Mutating a minibinder against an N-acetyltransferase domain-containing protein

Target sequence: MIEIAKIGDDFDRWQDLLALIMTSFAYMDGVIDPPSSAYRLTLENLAEKARAEIAFVALDSDELLGCLFCRPEPPASLYVGKLCVSPKAQGKGIGKLLLLQAEALARELALPALRLETRIELLSNHTKFAAWGFVKTAENAHAGYDRTTSIEMTKFLG

Starting binder sequence: NREEELKELFEKLKEVFEKYKEGKITALEMGAEQKKLAEEYGVDKEEFFDIWAEVRKEIRDEDYD

Folding the sequences together gives this model.
Amino acid sequence: MIEIAKIGDDFDRWQDLLALIMTSFAYMDGVIDPPSSAYRLTLENLAEKARAEIAFVALDSDELLGCLFCRPEPPASLYVGKLCVSPKAQGKGIGKLLLLQAEALARELALPALRLETRIELLSNHTKFAAWGFVKTAENAHAGYDRTTSIEMTKFLG
Amino acid sequence: NREEELKELFEKLKEVFEKYKEGKITALEMGAEQKKLAEEYGVDKEEFFDIWAEVRKEIRDEDYD
Repeated sequence: MIEIAKIGDDFDRWQDLLALIMTSFAYMDGVIDPPSSAYRLTLENLAEKARAEIAFVALDSDELLGCLFCRPEPPASLYVGKLCVSPKAQGKGIGKLLLLQAEALARELALPALRLETRIELLSNHTKFAAWGFVKTAENAHAGYDRTTSIEMTKFLG
Repeated sequence: NREEELKELFEKLKEVFEKYKEGKITALEMGAEQKKLAEEYGVDKEEFFDIWAEVRKEIRDEDYD
């Protein structure tokens, strides 16, 4: 049974969480440019990120299968970052469960939208988020690039 | 004069975002300040969405993937 849990003060599985993020994002190696910011994560700064933001994990019993990190941007939106699903748990709807939890948080905080960024190269992800009700709302570029490197996608919560 | 007020809001939002990026405030503390500034300057949710997007274009967060 897949359960979604908020990371609280008693969470100490930072090595497992970092490994989840790194394995979940490994498919982007050699596809996206610039490389993922996930490679700059350490156990220390990951724990700092979780304390500074609102983080959820997906668990099957003791097994850590997914995560996401939320950052409120009131009054307009809830930013969702580092949405990860373990490669070995694909096809179980874990990404949808995590995003439903983010929707619940946004409604609790009276925020009318979810916002995320995804790399321009990851076309299958654009399609998946669109099927989930996200629409493209912006284009961005990393420092040093004269082309779009990522897009923002927003799901307006009616 | 409204244009000047919105420029002031933009600059204050940049300062809040820099504090967050420096680790001086949490995401929840930043959110509280964003809400306070939106109320102070009388911007609605749609206006804020657009202004905050402009802040993000100027000050890029390393966390974006």

All structures and changes in binding described here came from a computational model, and none was observed in an experiment.

Candidate 1 made two mutations in the starting binder, the initial reference: Leu28Gln and Phe49Leu. Leu28 had rested against the target's Ile54 and Pro72, and Phe49 against its Ala76 and Thr154. Predicted affinity fell sharply, and the pair was discarded. The model could not place this binder reliably. A more polar residue at 28 and a smaller one at 49 may each have weakened a hydrophobic contact, but their effects could not be separated.

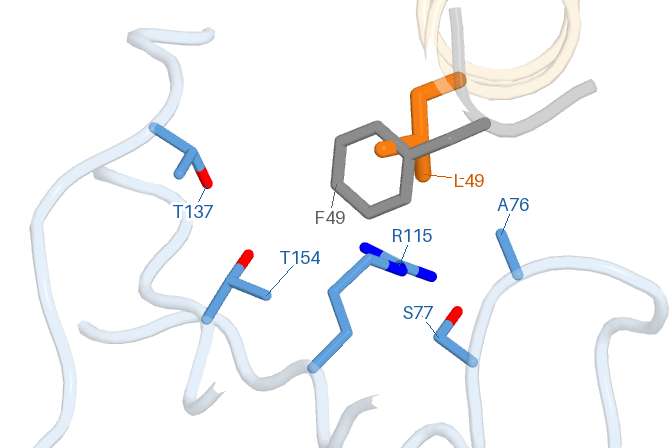
Phe49Leu near target Ala76, Arg115 and Thr154, with the old side chain in gray, the new one in orange and target residues in blue. These views use one predicted model apiece and draw its polar contacts as dashes; the text follows the consensus of the predictions, so the two can differ.

Candidate 2 combined Lys35Phe and Arg60Tyr. The binder's Lys35 had lain against target Pro74, while Arg60 had formed a salt bridge with target Glu117 and touched Asn140. The pair was predicted to weaken binding greatly and was dropped. Again no trustworthy binding mode emerged. Tyrosine cannot form a salt bridge, which may have mattered, though the new ring at 35 could also have been responsible.

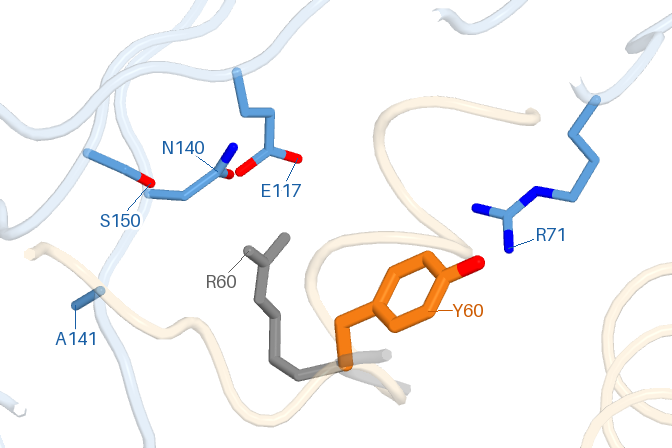
Arg60Tyr laid onto the earlier design's pose, near target Arg71, Glu117 and Asn140.

Candidate 3 carried Glu62Asp in the binder's C-terminal tail. Glu62 had made backbone hydrogen bonds to target Ser37 and Arg40 and a salt bridge with Arg40. Predicted affinity was essentially unchanged, so the reference stayed. Aspartate preserved these interactions and also lay against Arg40, suggesting that either acid could reach this partner.

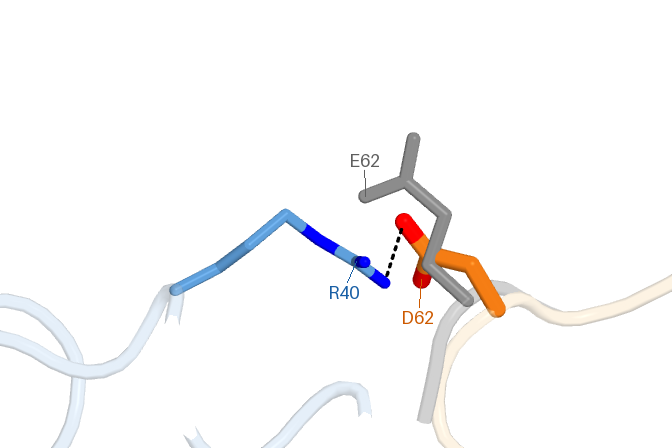
Glu62Asp beside target Arg40.

Candidate 4 paired Thr26Asn with Asp65Met. Thr26 had touched target Ala52. The terminal Asp65 had hydrogen-bonded to target Ser36 and Ser37 and formed salt bridges with Lys82 and Arg119. The pair was predicted to strengthen binding, and this design became the reference. Asn26 still touched Ala52, whereas Met65 settled against target Glu117 and Thr118. The neighboring tail adjusted: binder Asp63 switched a backbone hydrogen bond from target Lys82 to Tyr79, and binder Tyr64 reached target His142. Methionine is cheaper to remove from water than aspartate, which may have offset the lost polar bonds, but neither mutation could be credited alone.

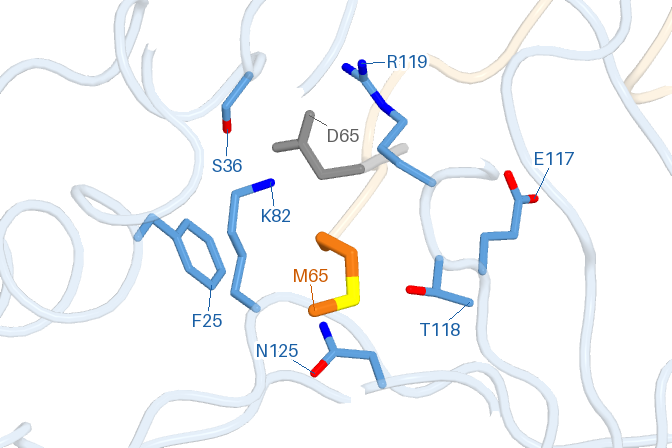
Asp65Met among target Ser36, Lys82, Glu117, Thr118 and Arg119.

Candidate 5 introduced Asp61Asn at a binder residue that had formed a salt bridge with target Arg71. It was a poorer predicted binder and was not kept. Asn61 only grazed target Ala143, and the binder's Glu62 and Asp63 lost their salt bridges with target Arg40 and Lys49, respectively. Since the two side chains are similar in size, the charge of Asp61 probably helped to hold the surrounding tail in place.

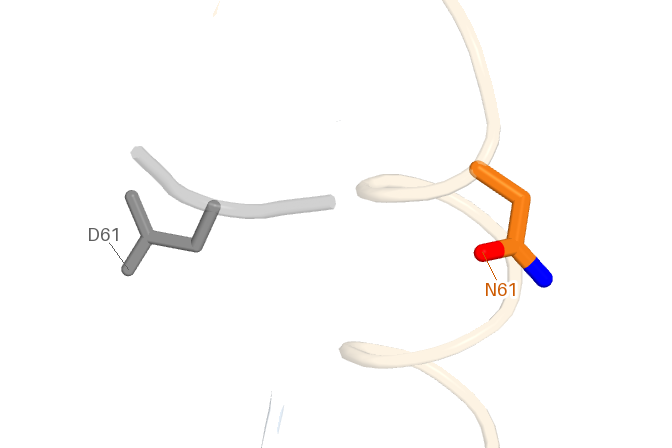
Asp61Asn with the old binder laid onto the new pose, where no target residue is close enough to be drawn.

Candidate 6 joined Phe48Val to the reversion Met65Asp. Phe48, in the binder's third helix, had covered target Pro74 and Pro75, and Met65 had met target Glu117 and Thr118. The combination was predicted to destabilize the complex severely and was rejected. Its position on the target was uncertain. Because the starting binder had docked with Asp65, suspicion fell more on the loss of the ring over the prolines, although that mutation was not tested alone.

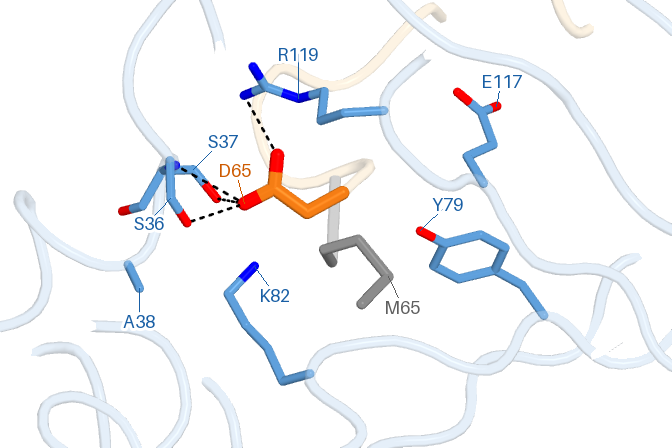
Met65Asp near target Ser36, Ser37, Lys82, Glu117 and Arg119.

Candidate 7 tested Lys45Ala, where the binder's lysine had leaned on target Pro75 and Pro112. Predicted binding held steady, and the reference was retained. Alanine still touched Pro75, and binder Lys57 gained a hydrogen bond to the backbone of target Glu139. The long side chain and its contact with Pro112 appeared dispensable.

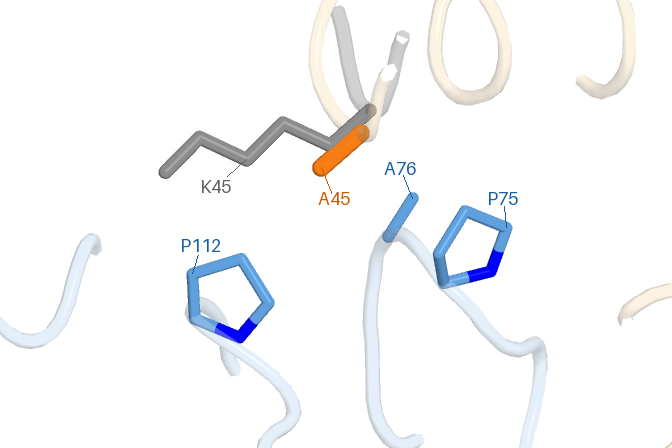
Lys45Ala near target Pro75, Ala76 and Pro112.

Candidate 8 contained Arg56Asn and Asp63His. Arg56 had formed a salt bridge with target Glu152 while lying against the like-charged Arg115. Asp63, close to target Glu53, had made salt bridges with Lys49 and Lys82 and a backbone hydrogen bond to Tyr79. The mutations were expected to reduce affinity greatly and were set aside. Both new residues made only glancing contact with the target. Losing charge pairing at both sites was the likely cause, in unknown proportions.

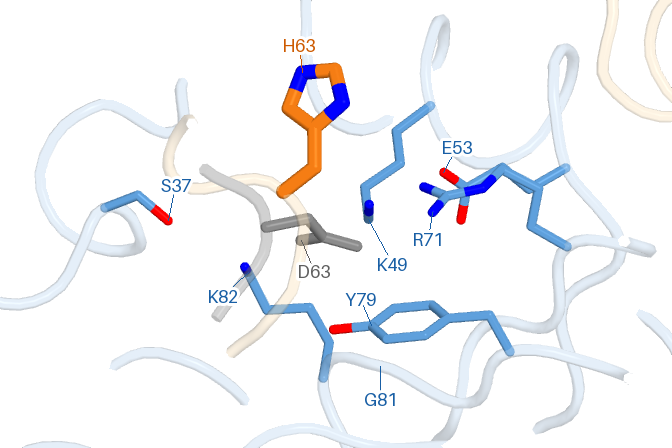
Asp63His among target Lys49, Glu53, Arg71, Tyr79 and Lys82.

Candidate 9 made the mutation Asn26Met just before the binder's second helix, where asparagine had touched target Ala52. Predicted affinity fell, and Asn26 stayed. Methionine kept that contact and new ones appeared elsewhere, so the contacts did not explain the decline. One possibility is that threonine and asparagine can cap the start of a helix with a side-chain hydrogen bond, whereas methionine caps poorly.

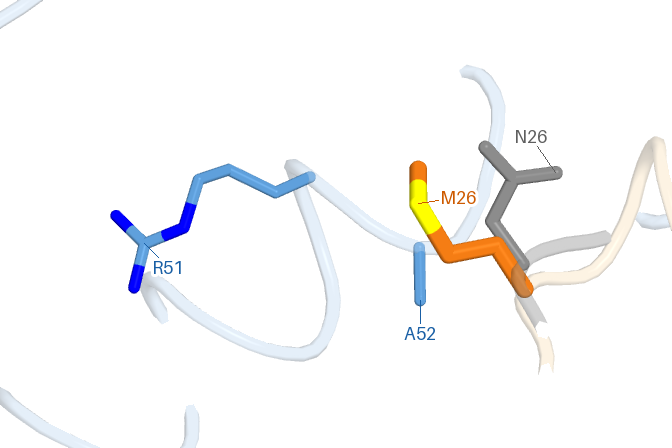
Asn26Met beside target Arg51 and Ala52.

Candidate 10 carried Tyr20Phe in the binder's first helix. Tyr20 had hydrogen-bonded to target Glu53 and rested against Arg71. The mutation was predicted to stabilize the complex, and this design became the reference. Phe20 kept the contact with Arg71 and gave up the hydrogen bond. The ring was apparently the useful part, and the hydroxyl's bond may not have repaid the cost of taking polar groups out of water.

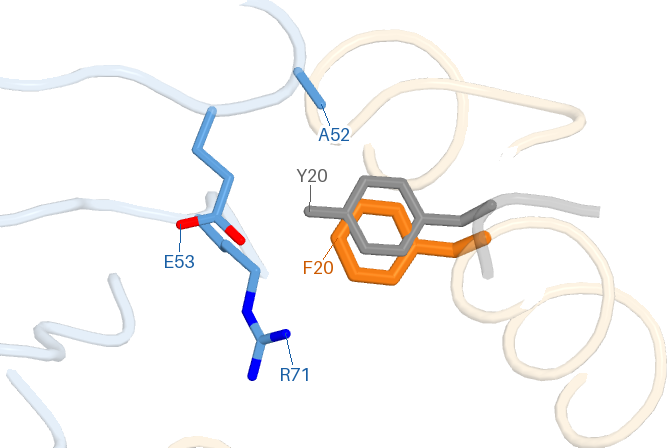
Tyr20Phe near target Ala52, Glu53 and Arg71.

Candidate 11 introduced Gln34Arg in the binder's second helix, where glutamine had lain against target Pro74. It was a much poorer predicted binder and was dropped. Arg34 hydrogen-bonded to the backbone of target Pro72 and touched Glu73 without forming a salt bridge. A long, charged side chain may have been costly to accommodate against this proline-rich stretch.

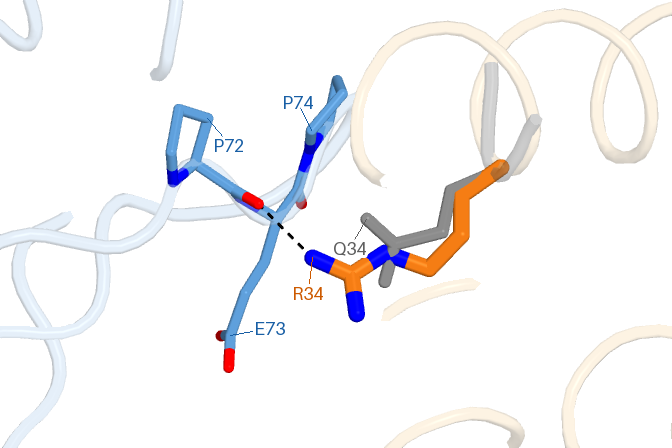
Gln34Arg beside target Pro72, Glu73 and Pro74.

Candidate 12 combined Ala27Ser and Asp63Ser. Ala27 had shared a backbone hydrogen bond with target Ala52 and nestled against Glu53 and Arg71. Asp63 had paired with target Lys49 and Lys82 and bonded to Tyr79. Predicted affinity dropped steeply, and neither mutation was kept. Ser27 preserved alanine's contacts and added a hydrogen bond to Ala52. Ser63, however, only brushed Arg71, and binder Asp61 lost its salt bridge to that residue. As in candidate 8, removing the charge at 63 was a plausible cause, though it was not isolated.

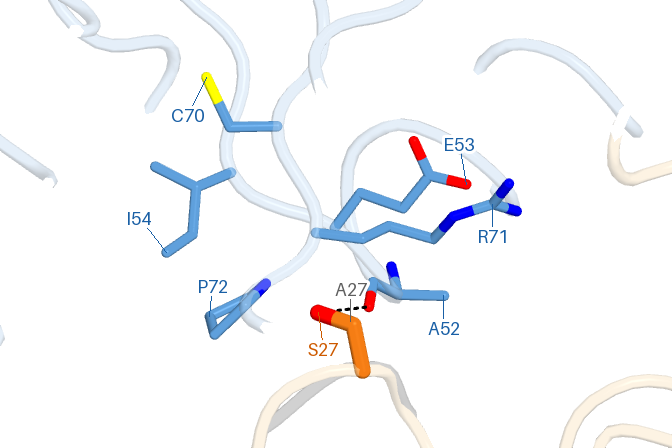
Ala27Ser near target Ala52, Glu53, Ile54 and Arg71.

Candidate 13 paired Met30Trp with Asp44Thr. Neither binder residue had a consistent contact with the target in the reference. The pair was predicted to weaken binding greatly and was discarded. No dependable complex was modelled, and lost contacts offered no explanation. Tryptophan might have crowded the target near Arg71, or either mutation might have disturbed the binder's own fold.

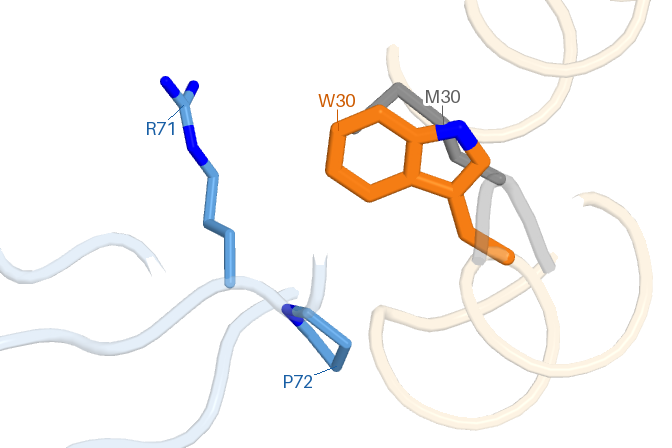
Met30Trp near target Arg71 and Pro72.

Candidate 14 made Gly31Ala together with Asp61Asn. Gly31 had only skimmed target Pro72 and Pro74, and Asp61 had paired with target Arg71. This combination was expected to reduce affinity, so the reference stood. Ala31 made firmer contact with both prolines, while Asn61 traded the salt bridge for a backbone hydrogen bond with target Ala141. Asp61Asn alone had lowered predicted affinity in candidate 5 and could account for this result, leaving the value of Ala31 unknown.

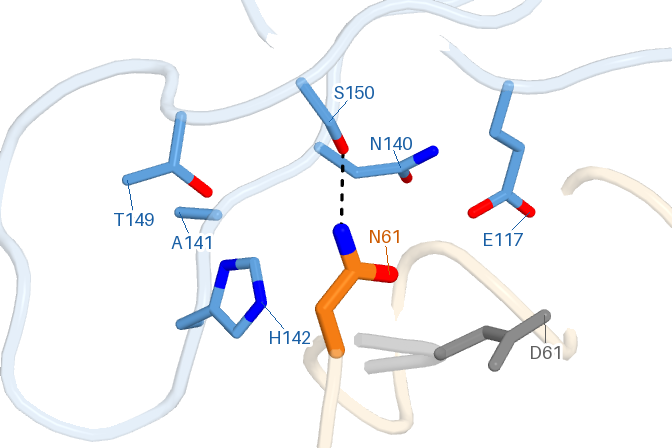
Asp61Asn with the old binder laid onto the new pose, near target Glu117, Asn140, Ala141 and His142.

Candidate 15 contained Gly31Phe and Phe48Tyr. Gly31 had sat just at the edge of target Pro72 and Pro74, and Phe48 had covered Pro74 and Pro75. The predicted complex was strongly destabilized, and the pair was rejected. Tyr48 kept its proline contacts, and Phe31 reached target Pro72, Pro74, Leu109 and Leu111. Meanwhile, binder Ala27 lost touch with target Glu53 and Arg71, and binder Lys35 with Pro74. The new ring at 31 may have displaced the second helix, although a cost from the hydroxyl at 48 could not be excluded.

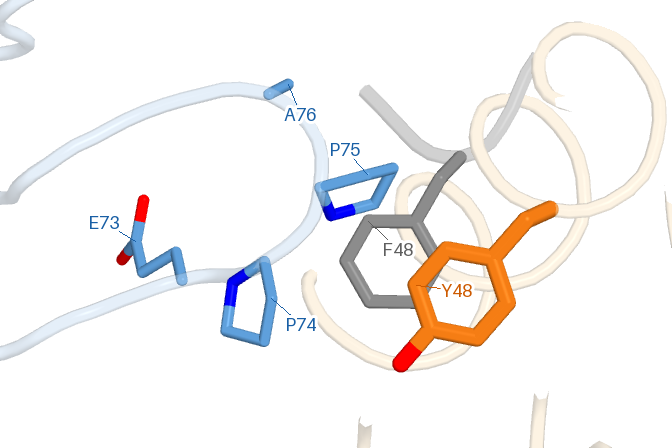
Phe48Tyr beside target Glu73, Pro74, Pro75 and Ala76.

Candidate 16 tested Lys35Ser, where the binder's lysine had rested on target Pro74. There was no appreciable change in predicted affinity, and Lys35 remained. Serine scarcely reached the proline, while binder Phe20 gained contact with target Glu53 and binder Asp63 a backbone hydrogen bond to target Lys82. The lysine's contact probably contributed little, or was offset by these adjustments.

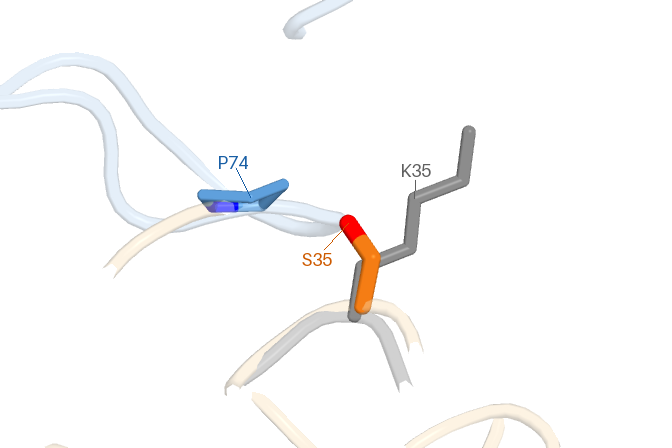
Lys35Ser beside target Pro74.

Candidate 17 joined Leu28Tyr and Gln34Ile. In the reference, Leu28 had only lightly touched target Ala52, Ile54 and Pro72, and Gln34 had lain against Pro74. The mutations were predicted to weaken binding and were not carried forward. Tyr28 found no lasting contact, whereas Ile34 touched target Glu73 and Pro74. Tyrosine may have fitted poorly, or the branched isoleucine may have suited the helix less well, but the contacts did not settle the question.

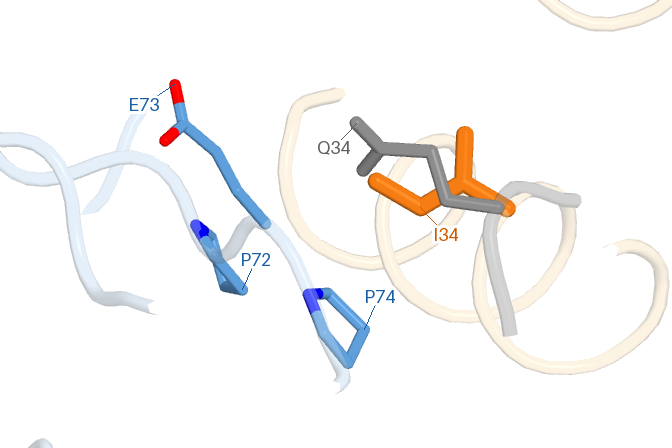
Gln34Ile beside target Pro72, Glu73 and Pro74.

Candidate 18 combined Lys57His and Arg60Tyr. Lys57 had made slight contact with target Glu139 and Asn140, and Arg60 by this point had a hydrogen bond to the backbone of target Ala141. Predicted affinity fell a long way, and the reference was kept. His57 hydrogen-bonded to Asn140, and Tyr60 lay against target His142. Removing positive charges near the target's Glu117 and Glu139 may have outweighed these contacts. Arg60Tyr had also appeared in candidate 2, but in neither case alone.

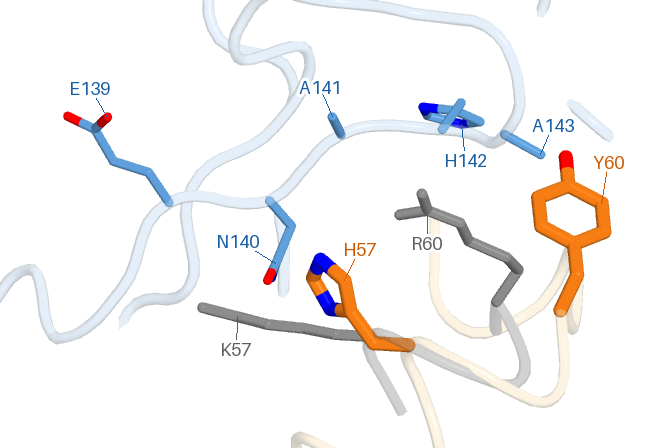
Arg60Tyr and Lys57His along target Glu139, Asn140, Ala141, His142 and Ala143.

Candidate 19 carried Phe20Lys and Asp61Glu. Both original residues had engaged target Arg71, Phe20 through its ring and Asp61 through a salt bridge. The result was a far poorer predicted binder and was discarded. Lys20 placed a positive charge near Arg71, Glu61 made no persistent contact, and binder Ala27 lost its backbone hydrogen bond with target Ala52. Charge repulsion and the missing salt bridge may both have contributed, and keeping an acid at 61 had not been enough to keep that bridge.

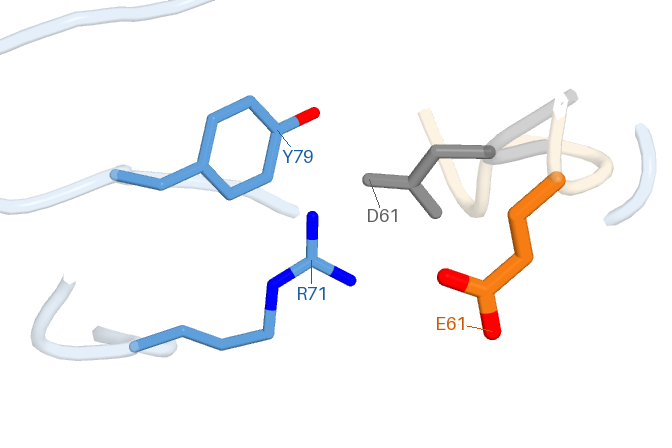
Asp61Glu near target Arg71 and Tyr79.

The best design overall was candidate 10, which carried Tyr20Phe, Thr26Asn and Asp65Met. Its predicted binding was far stronger than that of the starting binder, and its interface was modelled with confidence.

Final binder sequence: NREEELKELFEKLKEVFEKFKEGKINALEMGAEQKKLAEEYGVDKEEFFDIWAEVRKEIRDEDYM

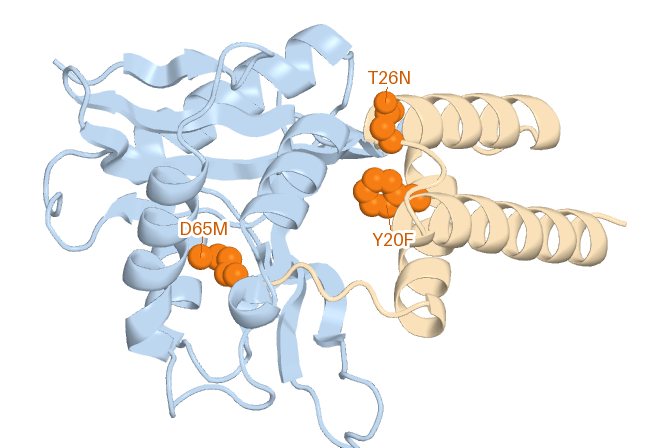
The final complex, with the target in pale blue, the binder in pale orange and the side chains that differ from the start as orange spheres.

The predictions favored a binder that met the target's Arg71 with a nonpolar ring at position 20 and an aspartate at 61. Near target Ala52 they favored asparagine over methionine at binder position 26, followed by Ala27 with its backbone hydrogen bond. Along target Glu73 to Ala76, the preferred design kept Gln34 and the aromatic Phe48, Phe49 and Trp52, though the evidence for the phenylalanines came from paired mutations and Trp52 was never varied. It also kept complementary charges: binder Arg56 for target Glu152, either acid at 62 for target Arg40, and Asp63 for target Lys49 and Lys82. Met65 arrived in a favorable pair but had no steady contact in the final model, and Lys35 and Lys45 could each be shortened with little predicted effect.

The models disfavored neutralizing Asp61 and placing arginine at 34. With less certainty, because the mutations came in pairs, they also disfavored removing the charge at 63, putting a positive charge next to target Arg71, and introducing large rings at binder positions 28, 30, 31 or 60. New contacts often accompanied weaker predicted binding, so an added contact was not in itself a reason to keep a mutation.